The target is 3-oxoacyl-[acyl-carrier protein] reductase from Reinekea.

Target sequence: MNLLREPIDVLLLSNVMRAGVAALVKSLASQLSPYGIRVNNIIPGLIATDRIATLDAARSARSGISIEAHREQVWAQIPAKRYGQPEEFANAATFLLSDAASYINGTGLVVDGGKMKSL

Starting minibinder: MRIQIVRSDNPDPELVFELLLKAAGKKPGPLRREDDDVVYREAADDPDFDITLQRDPRSGRWVGVLYDGFDRDDPAEAAEVAELRRRILRKAQ

A model of the two together, with the target as the first chain:
Amino acid sequence: MNLLREPIDVLLLSNVMRAGVAALVKSLASQLSPYGIRVNNIIPGLIATDRIATLDAARSARSGISIEAHREQVWAQIPAKRYGQPEEFANAATFLLSDAASYINGTGLVVDGGKMKSL
Amino acid sequence: MRIQIVRSDNPDPELVFELLLKAAGKKPGPLRREDDDVVYREAADDPDFDITLQRDPRSGRWVGVLYDGFDRDDPAEAAEVAELRRRILRKAQ
């Protein structure tokens, strides 16, 4: 991220939006719990979708490097050193839907291989 | 992009939609059904607020994914959201 004033303003706005999402999920969870409804937030990191594959191909071609080299650069920013798989994300979401999560309400589950270092 | 995972033991999907929209401060958009799916659109006051509910036929429970804050006009982002939603809802059956 860029620390110039304008990029700092964009970063601040992004943080405010993230906090707003957390407040929304807490509000939904609190208001809807009496009706037997649980609501939780699930936050994906970089997931190996068709969109990401297309972006990787375009970005590597634009940079003049192999797609493998491009992916190594992206994966370096992820502690797990790889993309998450769509099934890994779906498993986390399905856990939140299951009875195993019956006492989990109004929280956020980050599924990103450790990439997110701040709120 | 905001993805909320909704689990309801309430058997009435229209009530679930009504409660979710009211609690989020949103006006109801058109209802769309696709097989056992019920989809609301926030066409009146928030086109980026989309709720999909699907009934588990074994338990009668409704599960859903609420999307907020993605760029619907970006076809690649919209397709990614749809793909993840389909995987979540299919696995929940």
């Amino acid at each position: 991220m860029n620390l110039l004033r304008e990029p700092i303003d964009v970063l601040l706005l992004s943080n405010v939006m993230r906090a707003g999402v957390a407040a929304l999920v807490k509000s939904l969870a609190s208001q809807l719990s009496p009706y037997g409804i649980r609501v939780n937030n699930i936050i994906p990191g970089l997931i190996a979708t068709d969109r990401i594959a297309t972006l990787d191909a375009a970005r590597s071609a634009r940079s003049g490097i192999s797609i493998e080299a491009h992916r190594e650069q992206v994966w370096a920013q992820i502690p797990a050193k790889r993309y998450g798989q769509p099934e890994e994300f779906a498993n986390a979401a399905t856990f939140l839907l299951s009875d195993a999560a019956s006492y989990i309400n109004g929280t956020g589950l980050v599924v990103d291989g450790g990439k997110m270092k701040s709120l | 992009m905001r993805i909320q995972i909704v689990r309801s033991d309430n058997p009435d999907p229209e009530l679930v939609f009504e409660l979710l929209l009211k609690a989020a401060g949103k006006k109801p958009g058109p209802l769309r059904r696709e097989d056992d799916d019920v989809v609301y659109r926030e066409a009146a006051d928030d086109p980026d607020f989309d709720i999909t509910l699907q009934r588990d036929p074994r338990s009668g429970r409704w599960v859903g994914v609420l999307y907020d804050g993605f760029d619907r006009d970006d076809p690649a982002e919209a397709a990614e959201v749809a793909e993840l939603r389909r995987r979540i809802l299919r696995k929940a059956q």

All structures and binding effects described here come from computation rather than measurement.

The first variant has methionine in place of Ile88, in the binder's second helix, and it underperforms the starting design in silico. Ile88 rests against the target's Phe89, Ala90 and Ala93, whereas methionine keeps only Ala93. Alanines leave a shallow surface, which a compact, branched side chain probably covers better than a long, flexible one. Isoleucine stays.

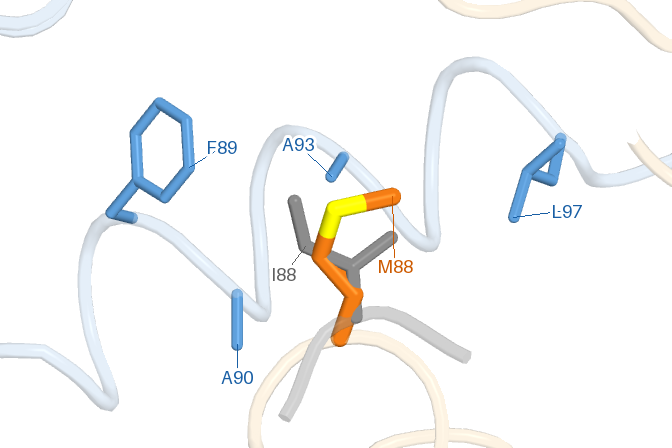
Methionine in place of Ile88 near target Phe89, Ala90, Ala93 and Leu97, with the old side chain gray, the new one orange and target residues blue. These views use one predicted model apiece and draw its polar contacts as dashes; the text goes by what most predictions agree on, which may be fewer bonds.

Aspartate in place of Glu77 and histidine in place of Glu80, both in the same helix, give a variant that underperforms by a wide margin in silico. Glu77 only grazes the target's Arg51, but Glu80 forms a salt bridge with it and a hydrogen bond with target Thr49. Histidine has no negative charge and merely brushes Thr49, while Asp77 makes no lasting contact. The loss of Glu80 is the likelier cause, though the edits are not separated. Both are dropped.

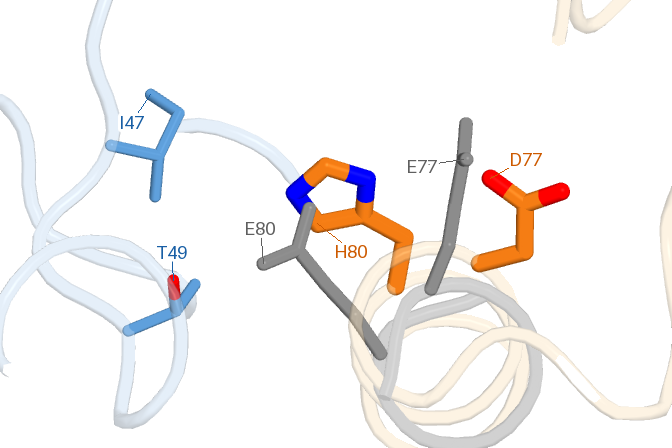
Histidine in place of Glu80 and aspartate in place of Glu77 near target Ile47 and Thr49, with the old binder laid onto the new pose.

With lysine in place of Asp9 and glutamate in place of Arg61, the design performs about the same in silico. Binder position 9, in a loop, hydrogen-bonds to target Gly36 through its backbone, which lysine does equally well. Arg61, on the fifth strand, has a salt bridge with target Asp99, and glutamate turns this into a meeting of like charges. The pair of edits costs nothing evident, so that bridge may be dispensable. The starting design remains the best so far.

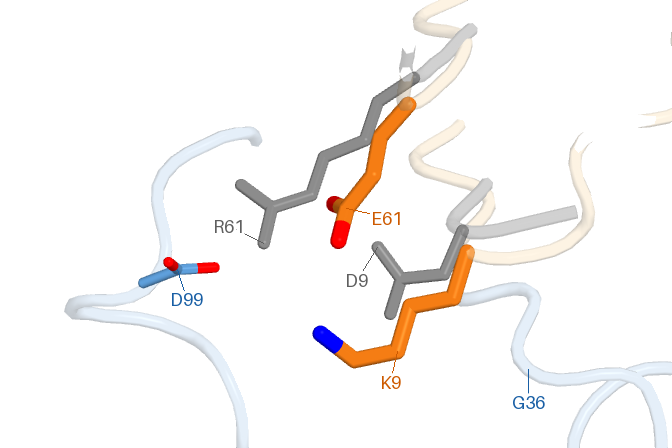
Lysine in place of Asp9 and glutamate in place of Arg61, with target Gly36 and Asp99.

The next variant carries leucine in place of Ile5 and arginine in place of Lys22. In silico, it outperforms the starting design. Binder position 5 lies on the first strand, which pairs with a strand of the target. Like isoleucine, leucine makes a backbone hydrogen bond to target Asn40 and sits among Ile42, Ala93, Leu96 and Leu97. In the binder's first helix, Arg22 reaches target Ile8, where lysine had no stable partner. Either a better hydrophobic fit or the added contact could explain the gain, and both edits are carried forward.

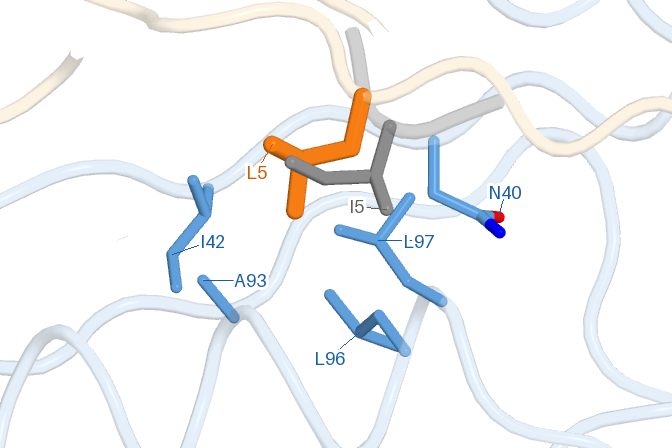
Leucine in place of Ile5, with target Asn40, Ile42, Ala93, Leu96 and Leu97.

Leucine in place of Glu77 leaves performance level with the best design so far in silico. The binder's leucine lies against target Arg51, which glutamate only skimmed. An extra contact at what seems to be the rim of the interface brings no clear benefit, and the edit is not kept.

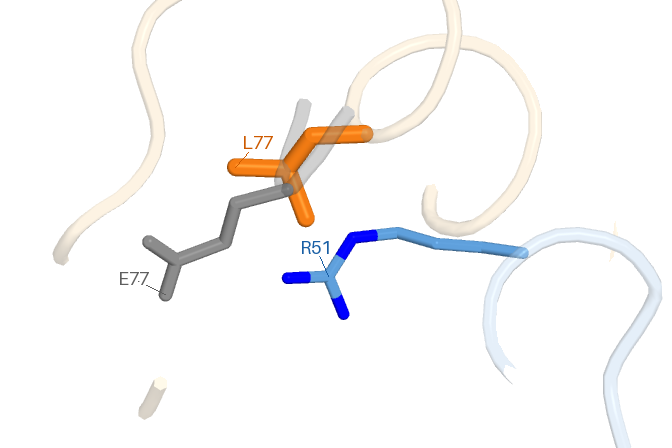
Leucine in place of Glu77, beside target Arg51.

Alanine in place of Glu77 makes no appreciable difference in silico either, and is set aside. Its contact with target Arg51 is as faint as glutamate's. Binder position 77 thus appears to need neither charge nor bulk, which strengthens the suspicion that Glu80 was the important loss in the earlier pair.

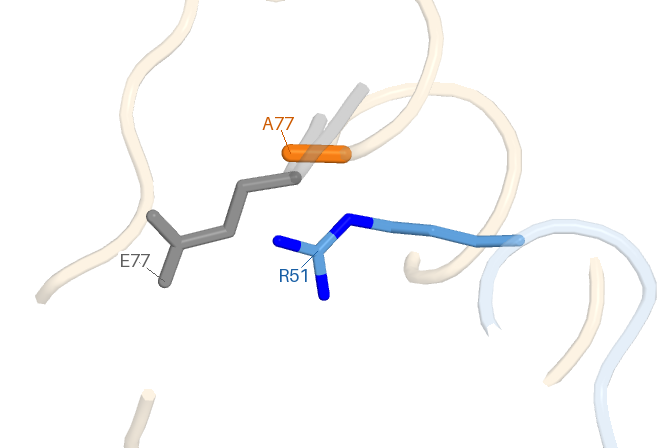
Alanine in place of Glu77, beside target Arg51.

A variant with glutamine in place of Val6 severely underperforms in silico. Valine, on the binder's first strand, has only light contact with target Ile37, Arg38, Val39 and Leu97, yet with glutamine the binder has no reliably predicted position on the target. Valine's branched side chain favors a strand conformation, and a longer, polar one may unsettle the pairing or fit poorly among hydrophobic neighbors. Valine is retained.

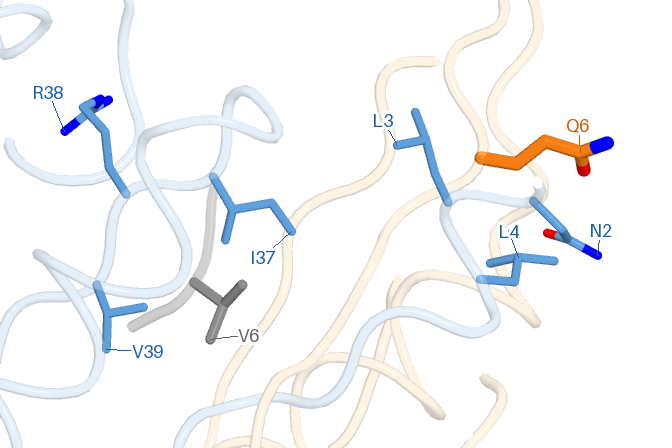
Glutamine in place of Val6, with the variant laid onto the earlier design's pose near target Leu3, Leu4, Ile37, Arg38 and Val39.

Arginine in place of Ser8 comes together with glutamate in place of Arg87, and the result strongly underperforms in silico. The binder docks in a different way. Ser8, on its first strand, sits lightly by target Gly36 and Ile37, while arginine grazes target Glu6 instead. In the second helix, glutamate keeps arginine's contact with target Pro86 and adds Ala90, but it brings a negative charge toward the target's own Glu87. Bulk at one site or repulsion at the other could be responsible. Neither edit is kept.

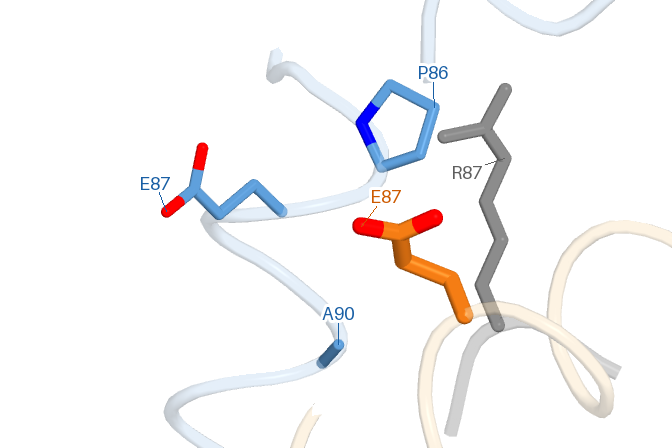
Glutamate in place of Arg87, with target Pro86, Glu87 and Ala90.

With glutamine in place of Met1 and methionine in place of Leu5, the design underperforms badly in silico. The binder shifts, and its first residue loses contact with target Pro44. Met5 has the same partners as leucine, so the contacts reveal no defect there, although a more flexible side chain may fill the pocket less snugly. The blame cannot be divided, and both edits are discarded.

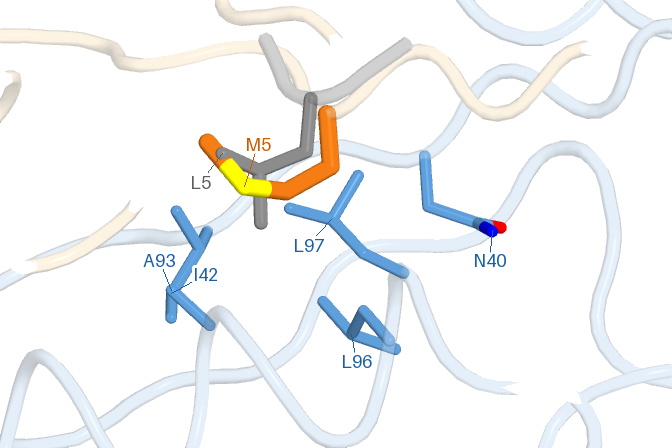
Methionine in place of Leu5, with target Asn40, Ile42, Ala93, Leu96 and Leu97.

Tyrosine in place of Arg22 underperforms the best design so far in silico. The binder's arginine lies against target Ile8, and the stiffer aromatic side chain finds no lasting contact. This supports keeping arginine, though it does not establish how much arginine contributed when it arrived with Leu5.

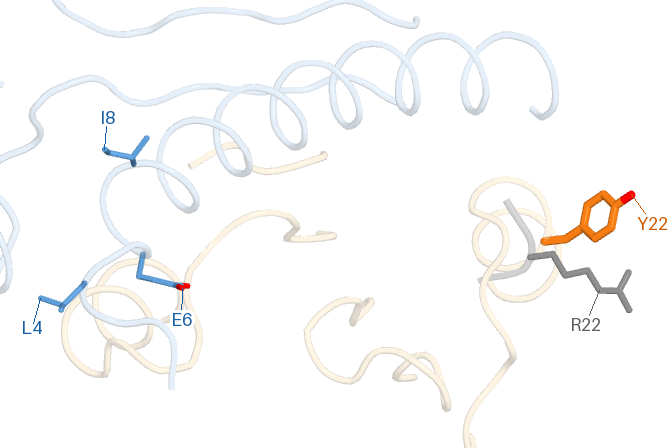
Tyrosine in place of Arg22, near target Leu4, Glu6 and Ile8.

Leucine in place of Val39, on the binder's third strand, outperforms the best design so far in silico. Neither side chain makes a persistent contact with the target, so the interface does not explain the gain. Better packing within the binder is one possibility. Leu39 joins Leu5 and Arg22 in the design.

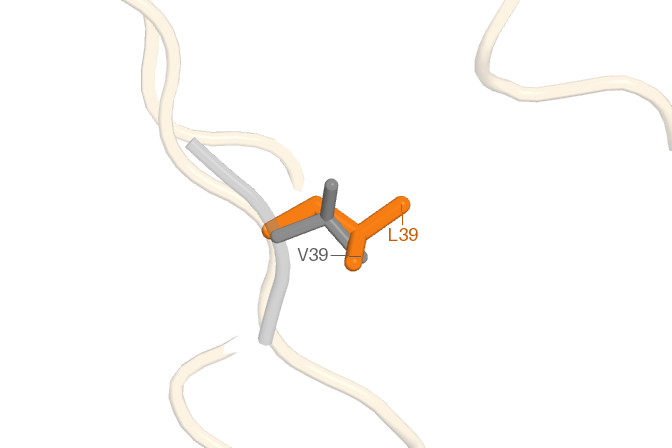
Leucine in place of the binder's Val39, with no target residue close enough to be drawn.

The next variant has arginine in place of Glu80 and glutamate in place of Lys91, and in silico it underperforms heavily. Both edits reverse a charge on the binder's second helix. Arg80 gives up the bonds to target Thr49 and Arg51. Lys91 has a salt bridge to target Glu87, a hydrogen bond to Asn91 and contacts with Ala90 and Thr94, of which glutamate keeps only Thr94. The original charges complement the target, which probably explains the loss, though their separate shares are unknown. Both original residues stay.

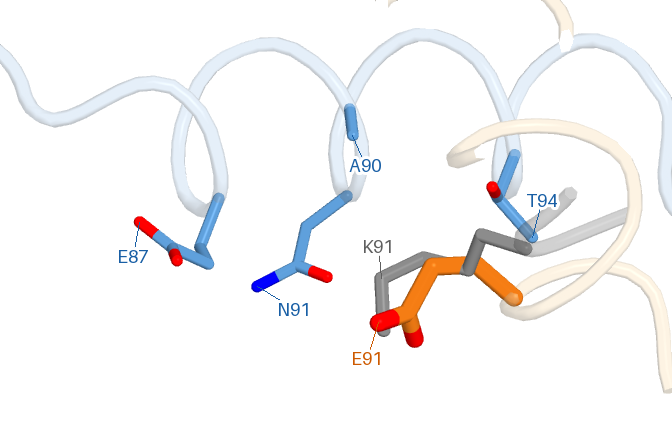
Glutamate in place of Lys91, with target Glu87, Ala90, Asn91 and Thr94.

Tryptophan in place of Leu5, combined with arginine in place of Ile88, also underperforms by a large margin in silico. Tryptophan reaches target Phe89 but leaves Leu96, and the binder shifts. Its Ile3 loses both the backbone hydrogen bond to target Ile42 and the packing against Ile42 and Phe89, as though the large ring were prying the strands apart. Arg88 meanwhile loses touch with target Ala93. Either edit could harm this hydrophobic patch, and neither is carried forward.

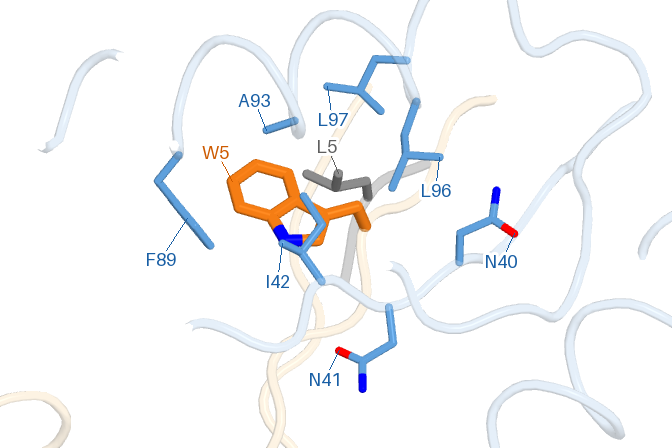
Tryptophan in place of Leu5, with target Asn40, Ile42, Phe89, Ala93, Leu96 and Leu97.

A variant with glycine in place of Asn10 and glutamine in place of Leu19 roughly matches the best design so far in silico. The binder's loop loses a faint contact with target Tyr35 and Gly36. In its first helix, Gln19 keeps leucine's contact with target Leu32 but not with Tyr35. The binder moves and its Leu15 meets Tyr35, perhaps making up the difference. The edits are not adopted.

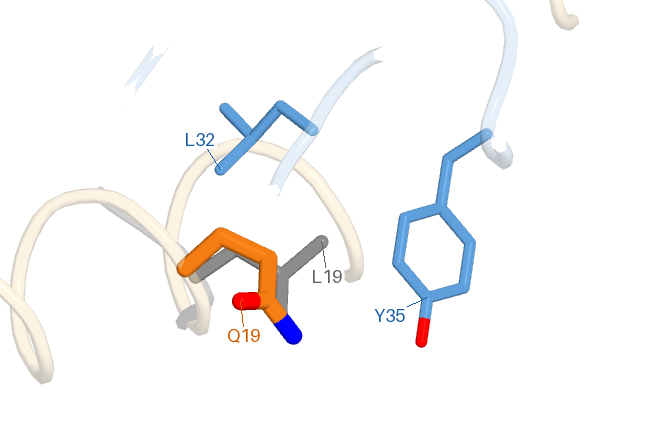
Glutamine in place of Leu19 near target Leu32 and Tyr35, with the old binder laid onto the new pose.

With phenylalanine in place of Gln4 and serine in place of Asp35, the variant outperforms the best design so far in silico. Gln4, on the binder's first strand, only brushes the surrounding target residues. Phenylalanine packs against Val21, Leu24, Val25 and Leu28 of a target helix, and against Val39 and Asn41 of the adjoining strand. The binder's Ile3 also gains a backbone hydrogen bond to target Asn41. Position 35, on the binder's second strand, has no regular target contact in either form. Filling a hydrophobic hollow with the ring is therefore the likelier explanation, although that edit is not tested alone. Both edits are kept.

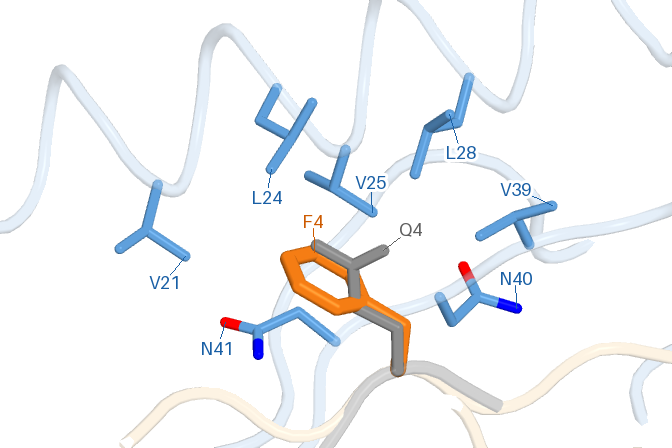
Phenylalanine in place of Gln4, with target Val21, Leu24, Val25, Leu28, Val39 and Asn41.

Lysine in place of Leu19 neither outperforms nor underperforms in silico. The hydrocarbon part of the binder's lysine can do leucine's job against target Leu32 and Tyr35, and the residue adds a hydrogen bond to Tyr35. As with glutamine, a polar side chain seems tolerated here without being an advantage, so leucine stays.

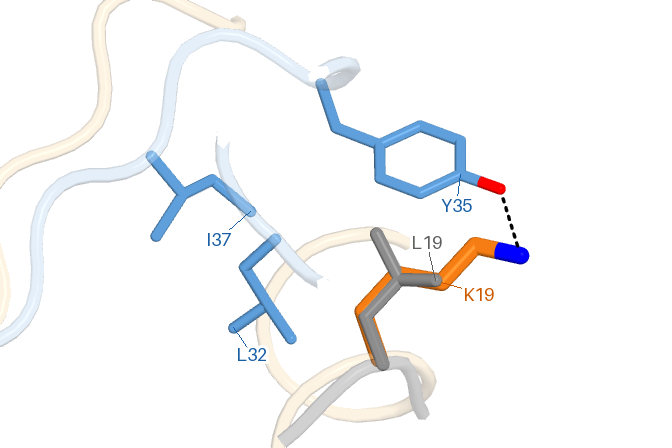
Lysine in place of Leu19, with target Leu32, Tyr35 and Ile37.

The best design overall carries Phe4, Leu5, Arg22, Ser35 and Leu39. It far outperforms the starting design in silico, and its interface is predicted with confidence.

Final sequence: MRIFLVRSDNPDPELVFELLLRAAGKKPGPLRRESDDVLYREAADDPDFDITLQRDPRSGRWVGVLYDGFDRDDPAEAAEVAELRRRILRKAQ

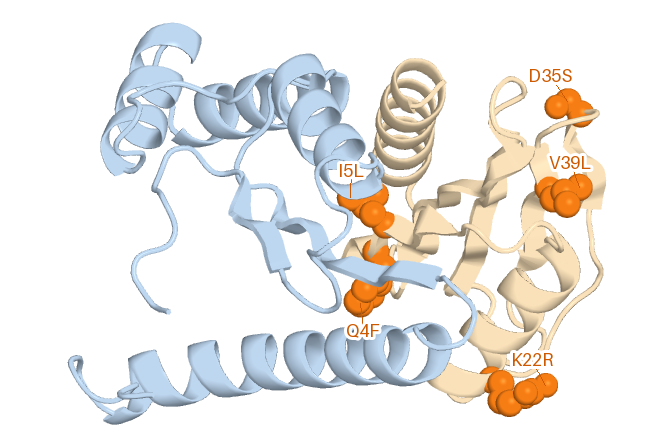
The whole final complex, with the target pale blue, the binder pale orange and the side chains that differ from the start as orange spheres.

For this target, the predictions favor a binder whose first strand pairs with the target's backbone from Gly36 to Ile42 and carries well-fitted hydrophobic side chains. The preferred set has phenylalanine at binder position 4, facing target Val21, Leu24, Val25 and Leu28, leucine at 5, facing Ile42, Ala93, Leu96 and Leu97, and valine at 6. On the binder's second helix, they favor compact isoleucine at 88 over target Ala90 and Ala93, flanked by complementary charges: Glu80 for target Thr49 and Arg51, and Arg87 and Lys91 for target Glu87. Arginine is preferred to tyrosine at binder position 22, and leucine to valine at 39, away from the target. Positions 9, 19, 61 and 77 appear more forgiving.

The predictions argue against glutamine at binder position 6 and methionine at 88. Less certainly, because these edits came in pairs, they also argue against methionine or tryptophan at 5, arginine at 8 or 88, giving up Met1, and removing or reversing the charges at 80, 87 and 91.